Fitting a minibinder to an NAD(P)-binding domain

The starting design is a 65-residue minibinder that lays its first strand alongside a strand of its target, an NAD(P)-binding domain-containing protein from Actinomycetes. Every structure and every effect on binding described here comes from computation, not experiment.

Target sequence: MFAAGGGADGNVLRKRTVDLEGAIKSLEACAEVGVRRYVQISAIGVDAKVGLDESAAWASYVVAKRDSDEAVRASGLDWTILRPAQLLDSPGTDAVTLGEGLEPAPVTRDDVAATVAAVLAEPRAAGHQWDLVGGSTGVEAAVAQAVGQG

Starting binder: MKKAVININGFTIILSGDKMKVYGIEDASVDETVKIIKELAKENKVKKIKVKNSKDPSLYKLLTK

Predicted starting complex, target first:
């Protein structure tokens, strides 16, 4: 019997399917293909309390991202979690800020992809969860600073 | 060679050398994600993208053209 994930709140469980199921399938893929290096694109602010004036759909989205990040952190893989802020379609700037507890600022989809590539090139990024926002630091330098190589 | 798995918006992306395999769970939204997947392929110098078990023909077309 498949248990609905996360707990007893049935309505949030109905909204979690895409992100949480996707994360679970991606974690399963690691075992299937024998790969330990794993990167998850999550979202900034998913640990924050959802306000009473927020929609049920938004609350379900936040809980799904939070639960998927928890599954990743518990996986034992060489994981990195990136939590980008609002995504833009404008051309990439090759400049971001990467870290913990960041003030949200929009980041382009191109720069998210560049950051994933830089994270994959840096083995010491394993075991880190970072917010990812638009900024003024070159992507490779931002990853190096976040891991402490400066 | 480098091997990694990437998860975004219900999609599983498997990188192996210069090859990328992509599949999503049922109901994963192609429109939100396809730009990032294509840029990931570019950044990782991917030469071949394979879409696996897709029930959404637009994903297959967008990633392989």
């Amino acid at each position: 019997m498949f248990a609905a994930g996360g707990g007893a709140d049935g309505n949030v469980l109905r909204k979690r399917t895409v992100d949480l199921e996707g994360a679970i399938k991606s974690l399963e893929a690691c075992a299937e293909v024998g790969v330990r290096r794993y990167v998850q694109i999550s979202a900034i602010g998913v640990d924050a309390k959802v306000g009473l004036d927020e929609s049920a759909a938004w609350a379900s989205y936040v809980v799904a991202k939070r639960d998927s990040d928890e599954a990743v952190r518990a996986s034992g893989l060489d994981w990195t979690i990136l939590r980008p802020a609002q995504l833009l379609d404008s051309p990439g700037t090759d400049a971001v800020t990467l870290g913990e507890g960041l003030e949200p600022a929009p980041v382009t989809r191109d720069d998210v992809a560049a950051t994933v590539a830089a994270v994959l090139a840096e083995p010491r990024a394993a075991g880190h969860q970072w917010d990812l926002v638009g900024g003024s630091t070159g992507v490779e330098a931002a990853v190096a600073q976040a891991v402490g190589q400066g | 060679m480098k091997k990694a798995v990437i998860n975004i918006n219900g999609f599983t992306i498997i990188l192996s050398g210069d090859k990328m395999k992509v599949y999503g769970i049922e109901d994963a939204s192609v429109d939100e994600t396809v730009k990032i997947i294509k840029e990931l392929a570019k950044e990782n110098k991917v030469k071949k993208i394979k879409v696996k078990n897709s029930k959404d023909p637009s994903l297959y077309k967008l990633l392989t053209k």

The binder's Val5 and Asn7 pair the strands through backbone hydrogen bonds to target Arg37, Val39 and Ile41. On one side, the binder's helix rests on the target helix carrying Arg109, Ala113 and Val116. On the other, a binder loop reaches target Val18 and Lys25. Each trial makes substitutions in the baseline, the best binder so far, and is compared with it.

Binder Lys3 touches target Val35, Asn7 hydrogen-bonds to target Ser26, Asp27 grazes target Val18, and Leu40 rests on target Ala113 and Val116. Is the interface damaged by glutamate in place of Lys3, aspartate in place of Asn7, phenylalanine in place of Asp27 and glycine in place of Leu40? Yes, predicted binding suffers badly. No reliable arrangement emerges, so there are no contacts to read. Burying a charge and loosening the helix with glycine are both plausible causes.

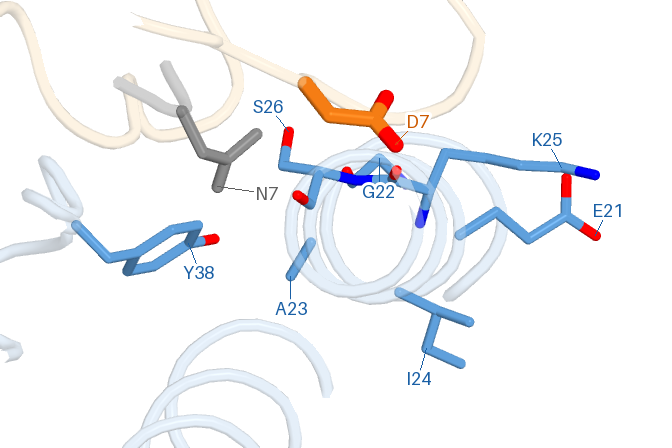
Aspartate (new, orange) in place of Asn7 (old, gray), overlaid on the earlier pose, with target residues including Ala23, Ser26 and Tyr38 in blue. Each close-up shows one of several predicted models, with close polar atoms joined by dashes; the text follows the consensus of the predictions, so the two can differ.

Ala4 contacts target Arg37 and Leu120, Ile6 meets target Val39 and Val116, Phe11 skims target Ser26, and Ile25 lies against target Val18, Glu21, Gly22 and Lys25. Is binding up, down or flat with serine in place of Ala4, valine in place of Ile6, aspartate in place of Phe11 and arginine in place of Ile25? Down, by prediction. Ser4 loses Leu120, and Arg25 gains a salt bridge to target Asp19 but keeps only Val18 of its old partners. Lost nonpolar packing may outweigh the new charge pair.

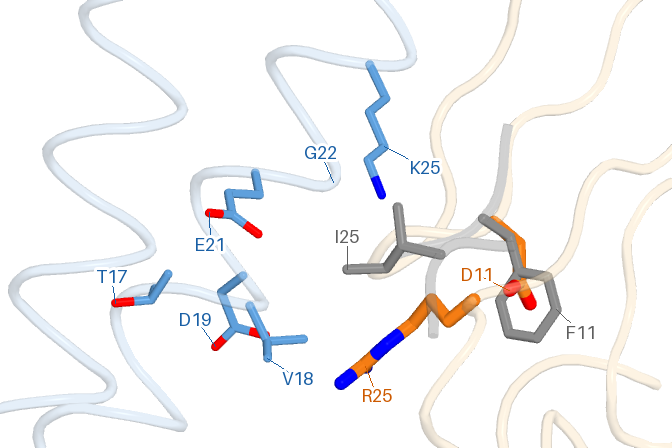
Arginine in place of Ile25 and aspartate in place of Phe11, with target Val18, Asp19 and Lys25.

Is complex formation favoured or disfavoured by phenylalanine in place of Leu40, which sits on target Ala113 and Val116? Neither; the prediction is about the same. The ring keeps Val116 and trades Ala113 for target Ala117 and Leu120, suggesting that this hydrophobic patch accepts more than one shape.

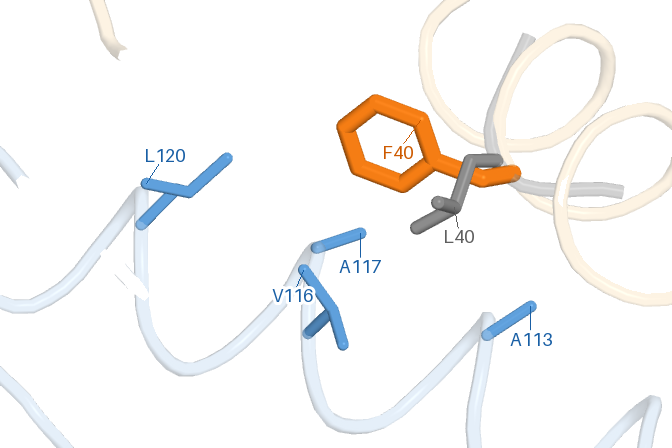
Phenylalanine in place of Leu40, with target Ala113, Val116, Ala117 and Leu120.

Lys2 only brushes target Ala121. Can you order glutamine in place of Lys2 without worrying about losing binding? Yes, binding is expected to hold steady. Gln2 makes no lasting target contact, so there is probably little at stake here.

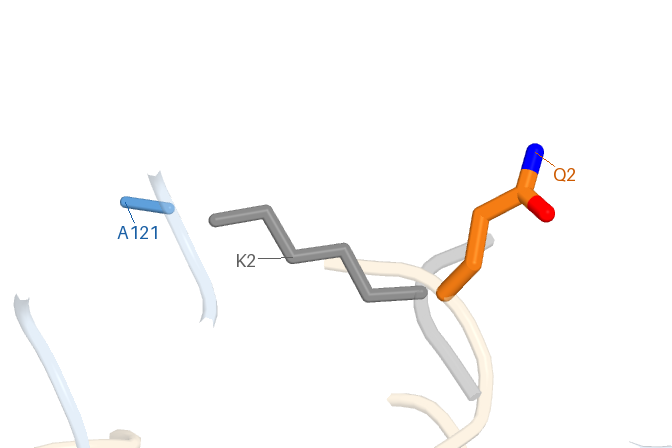
Glutamine in place of Lys2, with target Ala121.

Ile8 touches target Ile41, Tyr23 grazes target Ala29, Lys35 forms a salt bridge with target Asp89 beside Arg109, and Glu43 meets target Ala113 and Ala114. Does the interface suffer with leucine in place of Ile8, arginine in place of Tyr23, glutamine in place of Lys35 and arginine in place of Glu43? No, predicted binding holds, and the baseline stays. Leu8 keeps Ile41, Gln35 hydrogen-bonds to target Asp110, and Arg23 and Arg43 pair with target Glu32 and Asp94, respectively. These gains may offset the lost salt bridge.

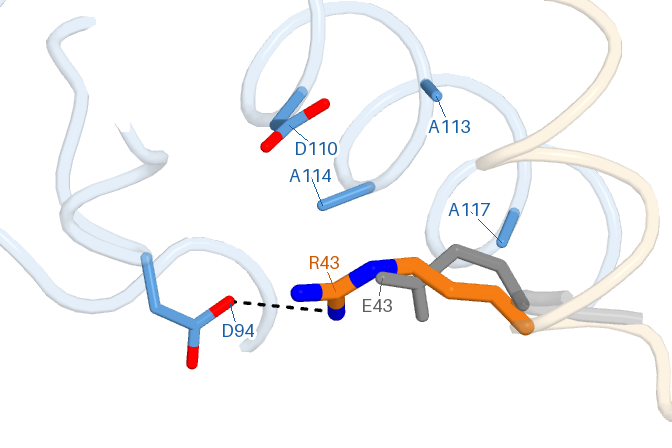
Arginine in place of Glu43, with target Asp94, Ala113 and Ala114.

Up, down or flat: binding with valine in place of Ile25, the loop residue against target Val18, Glu21, Gly22 and Lys25? Up, in the prediction, and this becomes the baseline. Val25 keeps all but Gly22, while binder Asn7 trades packing against target Tyr38 for Gln40. The shorter branched side chain may let the binder settle more comfortably, though the contacts alone don't explain the gain.

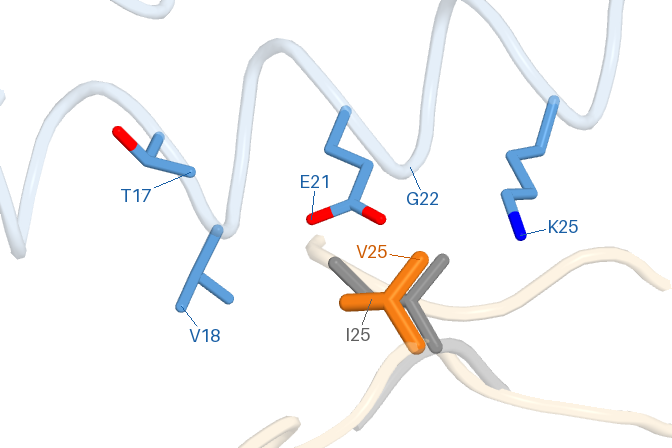
Valine in place of Ile25, with target Val18, Glu21, Gly22 and Lys25.

Met1 and Ser16 have no steady partners, Asn9 hydrogen-bonds to target Lys65, and Lys35 lies against target Asp89 and Arg109. Is the complex favoured or disfavoured by serine in place of Met1, serine in place of Asn9, lysine in place of Ser16 and arginine in place of Lys35? Favoured, as modelled, and all four join the baseline. Ser1 stays free, Ser9 hydrogen-bonds to target Asp19, and Lys16 and binder Ile14 reach target Val33. Arg35 bonds to the backbone of Asp89 and pairs with target Asp110, as arginine's forked tip allows, while binder Glu32 pairs with Arg109. Any of these could contribute.

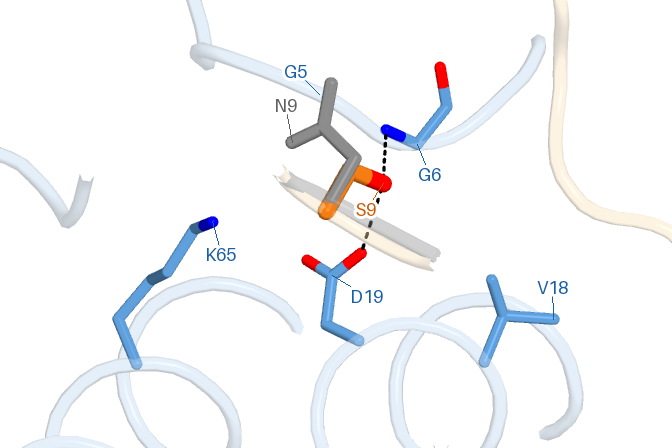
Serine in place of Asn9, with target Asp19 and Lys65.

Is it safe to order proline in place of Lys3, which touches target Val35? Yes, predicted binding is about level. Pro3 keeps that contact, though binder Ile14 and Lys16 leave target Val33. Proline often disrupts strands, but probably fits here because it precedes the residues that pair with the target.

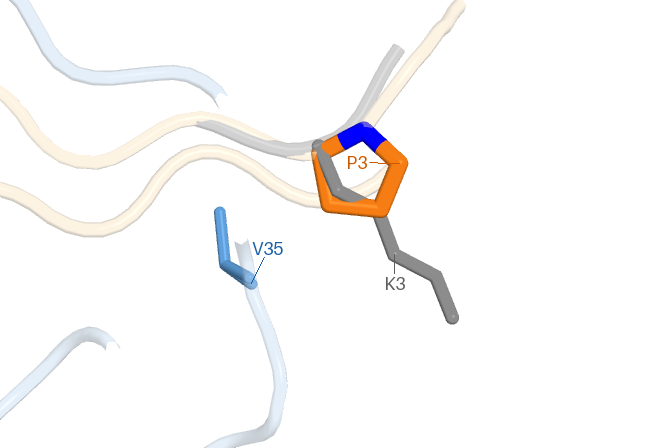
Proline in place of Lys3, with target Val35.

Phe11 skims target Ser26, Thr12 hydrogen-bonds to it, Val25 meets target Val18, Glu21 and Lys25, and Arg35 links target Asp89 and Asp110. Is the interface harmed by tyrosine in place of Phe11, isoleucine in place of Thr12, alanine in place of Val25 and lysine in place of Arg35? Yes, predicted binding falls sharply. Ala25 has no steady contact, Lys35 pairs with Asp89 instead of Asp110, and neither Ile12 nor binder Asn7 hydrogen-bonds to Ser26. Losing both the loop's packing and those polar links probably loosens this side of the interface.

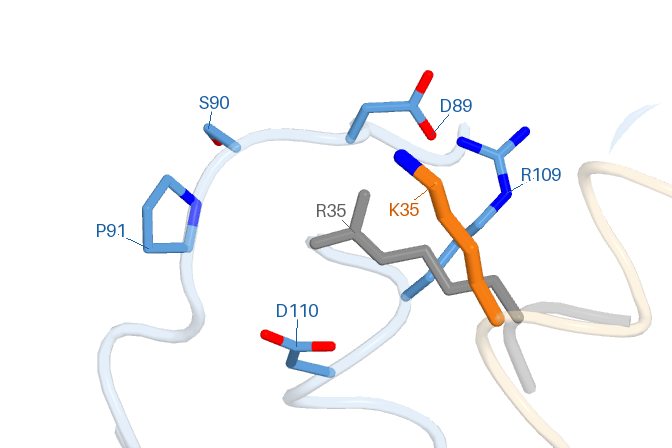
Lysine in place of Arg35, with target Asp89, Arg109 and Asp110.

Ala4 touches target Arg37 and Leu120, Ile8 target Ile41, Ile36 target Arg109 and Val112, and Leu40 target Ala113 and Val116. Does binding go up, go down or stay flat with lysine in place of Ala4, threonine in place of Ile8 and methionine in place of both Ile36 and Leu40? Far down, by prediction, with no dependable pose to inspect. Putting charged and polar side chains against a largely hydrophobic surface is one possible cause.

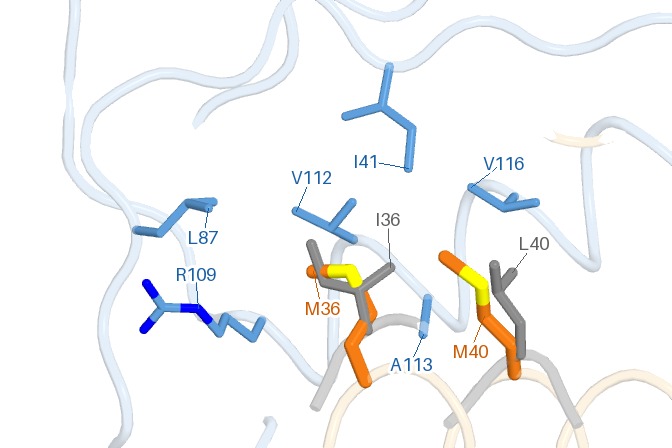
Methionine in place of Ile36 and Leu40, with target Leu87, Val112, Ala113 and Val116.

Ile6 spans target Val39 and Val116, Lys16 touches target Val33, Asp27 forms a salt bridge with target Arg14, and Ala28 grazes target Val18. Is complex formation favoured or disfavoured by leucine in place of Ile6, arginine in place of Lys16, serine in place of Asp27 and valine in place of Ala28? Disfavoured, as computed. Leu6 loses Val116, Arg16 hardly reaches Val33, Ser27 gives up Arg14, and Val28 adds nothing. Either poorer strand packing or the missing charge pair could be responsible.

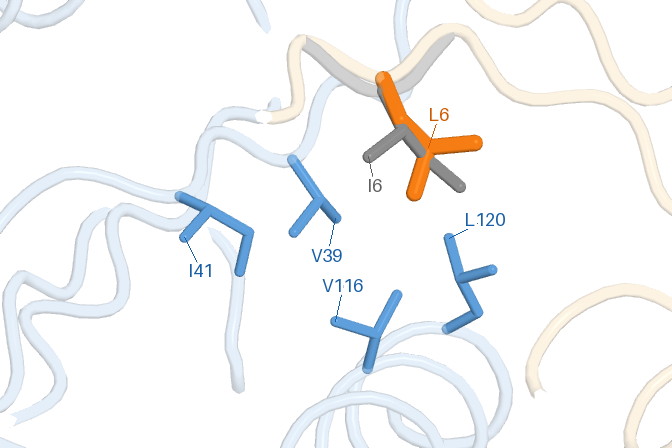
Leucine in place of Ile6, with target Val39, Ile41, Val116 and Leu120.

Arg35 engages target Asp89, Arg109 and Asp110. Can you order histidine in place of Arg35 without losing binding? Yes, binding is predicted to hold. His35 drops Asp89 but still touches Arg109 and hydrogen-bonds to Asp110, so arginine's fuller network appears dispensable.

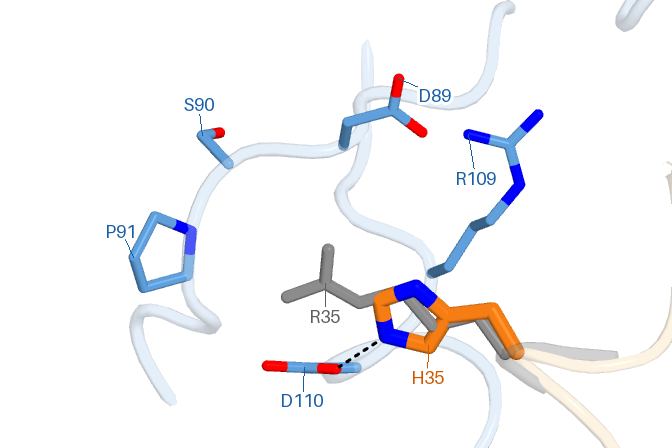
Histidine in place of Arg35, with target Asp89, Arg109 and Asp110.

Does arginine in place of Glu43, now resting on target Ala114 and Ala117, damage the interface? No, modelled binding stays about the same. Arg43 keeps both alanines and adds a salt bridge to target Asp94. Water competes for charged groups at an interface's edge, which may be why the new pair earns nothing.

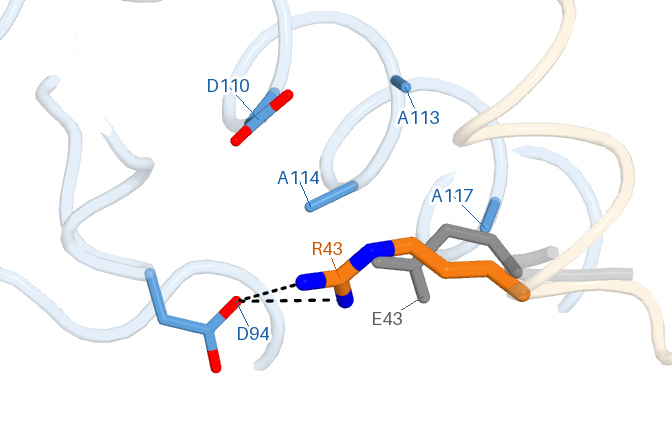
Arginine in place of Glu43, with target Asp94, Ala114 and Ala117.

Up, down or flat: binding with tyrosine in place of Phe11, which scarcely reaches target Ser26? Flat, by prediction. Tyr11 is just as marginal, and its hydroxyl apparently finds no partner. That points to the other substitutions in the earlier trial that included it.

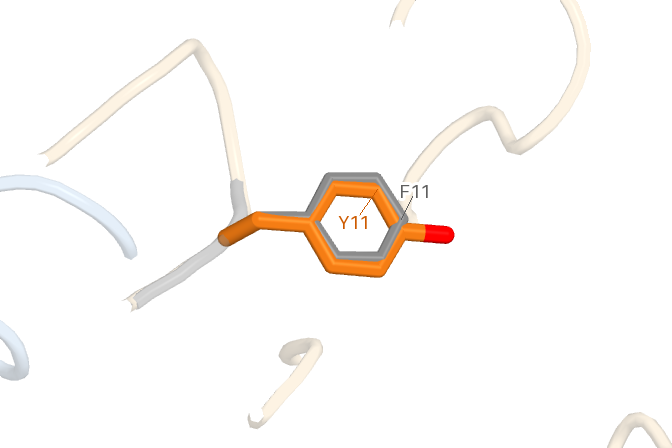
Tyrosine in place of Phe11, with no target residue near enough to draw.

Is the complex favoured or disfavoured by valine in place of Thr33, a helix residue with no regular target contact? Neither; predicted formation is essentially unaffected. Val33 also stays clear of the target, and its similar shape presumably disturbs little.

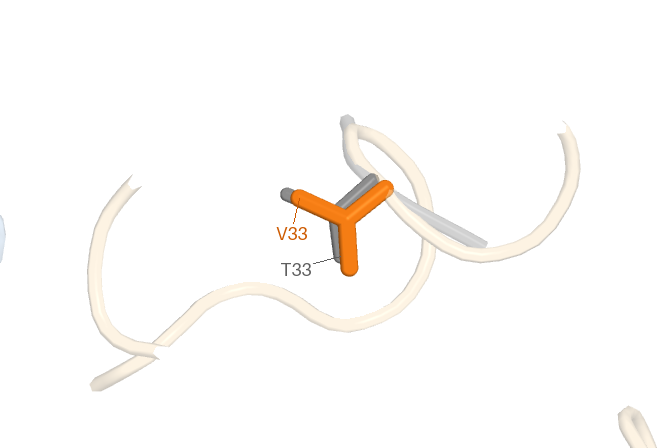
Valine in place of Thr33, with no target residue close enough to show.

Can you order methionine in place of Ile36, which lies against target Arg109 and Val112, without risking binding? Yes, it is expected to hold steady. Met36 keeps both and adds target Leu87 and Ala113, but the binder loses its contacts with target Val33 and a hydrogen bond to target Gln40. These changes may cancel. Met36 alone evidently does not account for the earlier collapse that involved it.

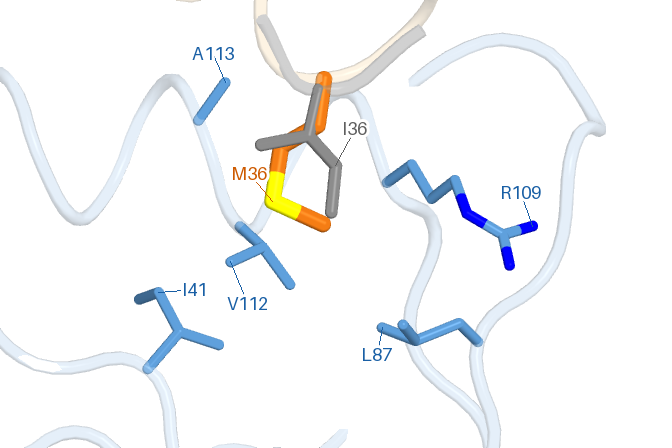
Methionine in place of Ile36, with target Leu87, Arg109, Val112 and Ala113.

Glu39 sits against target Asp110, one negative charge beside another. Does aspartate in place of Glu39 hurt the interface? No, predicted binding holds. Asp39 picks up target Ala113 but remains near Asp110, so any repulsion probably persists.

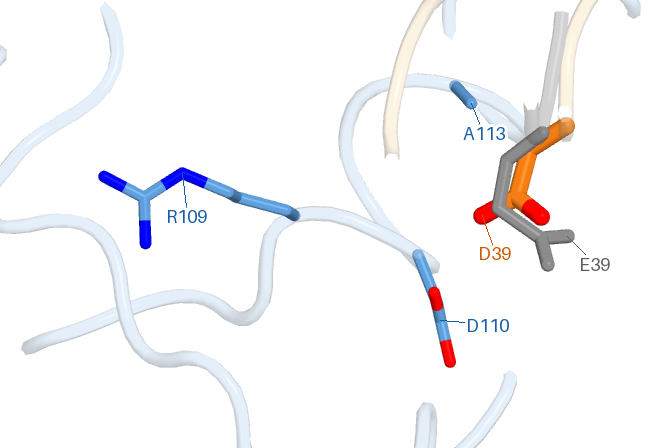
Aspartate in place of Glu39, with target Arg109, Asp110 and Ala113.

Asn7 now hydrogen-bonds to target Gly22, Ser26 and Gln40. Leu15 grazes target Leu120, Tyr23 brushes target Lys25 and Ala29, and Arg35 links target Asp89 and Asp110. Is binding up, down or flat with glutamine in place of Asn7, phenylalanine in place of Leu15, leucine in place of Tyr23 and histidine in place of Arg35? Down, as modelled. Gln7 preserves the strand pairing but loses the side-chain hydrogen bonds, binder Ser9 releases target Asp19, and Phe15 and Leu23 lack steady contacts. Since His35 is tolerated alone, glutamine's extra length is a reasonable suspect, though unproven.

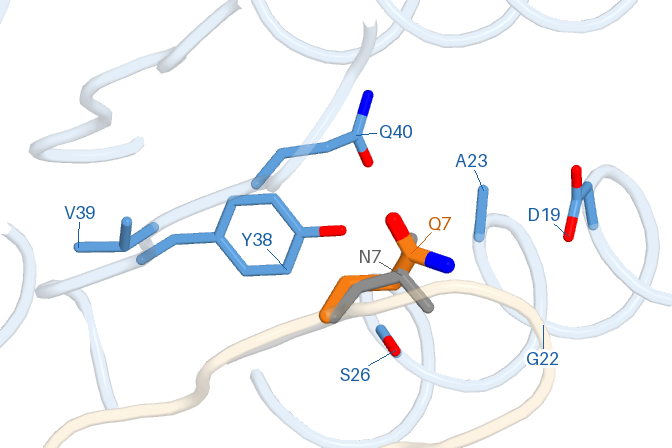
Glutamine in place of Asn7, with target Gly22, Ser26, Tyr38 and Gln40.

Lys3 touches target Val35 and Ile6 meets target Val39 and Val116, while Ala28 skims target Val18 and Asn44 skims target Ala117 and Leu120. Is complex formation favoured or disfavoured by threonine in place of both Lys3 and Ile6, glycine in place of Ala28 and glutamate in place of Asn44? Strongly disfavoured, by prediction, and the binder cannot be placed with confidence. A hydroxyl among hydrophobic neighbours at position 6, or a floppier loop, might explain it, but there are no contacts to check.

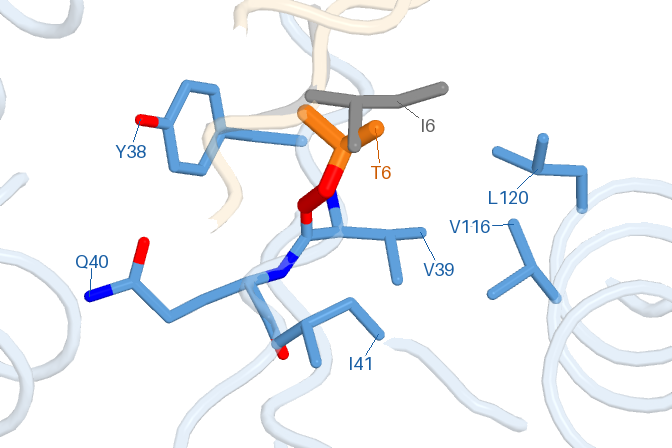
Threonine in place of Ile6, with target Val39, Ile41 and Val116.

The best design overall carries Val25 together with Ser1, Ser9, Lys16 and Arg35. It is predicted to bind better than the start, with a confidently modelled interface.

Final binder: SKKAVINISGFTIILKGDKMKVYGVEDASVDETVRIIKELAKENKVKKIKVKNSKDPSLYKLLTK

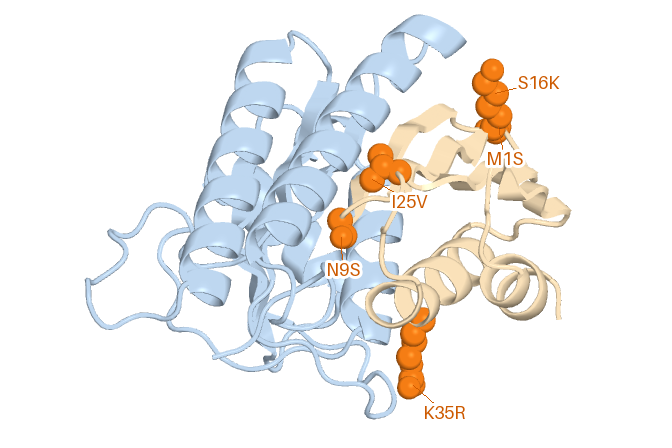
The final complex, with the target in pale blue, the binder in pale orange and side chains that differ from the start as orange spheres.

The predictions favour a binder whose first strand pairs with the target's through Val5 and Asn7. The best design keeps small Ala4 and hydrophobic Val5, Ile6 and Ile8 along that strand, and Asn7 supplies a short, neutral amide for target Gly22, Ser26 and Gln40. Every trial that replaces Asn7, or puts a polar residue at position 4, 6 or 8, fares worse, although always alongside other substitutions.

Beside the strand, the predictions favour valine at binder position 25, the only substitution shown to help by itself; alanine and arginine there appear only in poorer combinations. On the binder's helix they accept sizeable hydrophobic residues, isoleucine or methionine at 36 and leucine or phenylalanine at 40, and a hydrogen-bond donor such as arginine or histidine at 35, facing target Asp110. Binder Ser9, Thr12, Asp27 and Glu32 add polar links to target Asp19, Ser26, Arg14 and Arg109, respectively.

The single substitutions tried at binder positions 2, 3, 11, 33, 39 and 43 make little predicted difference, even when they add a salt bridge. What the predictions discourage are combinations that make the strand's hydrophobic residues polar, disturb Asn7, strip the packing from position 25 or put glycine at position 40.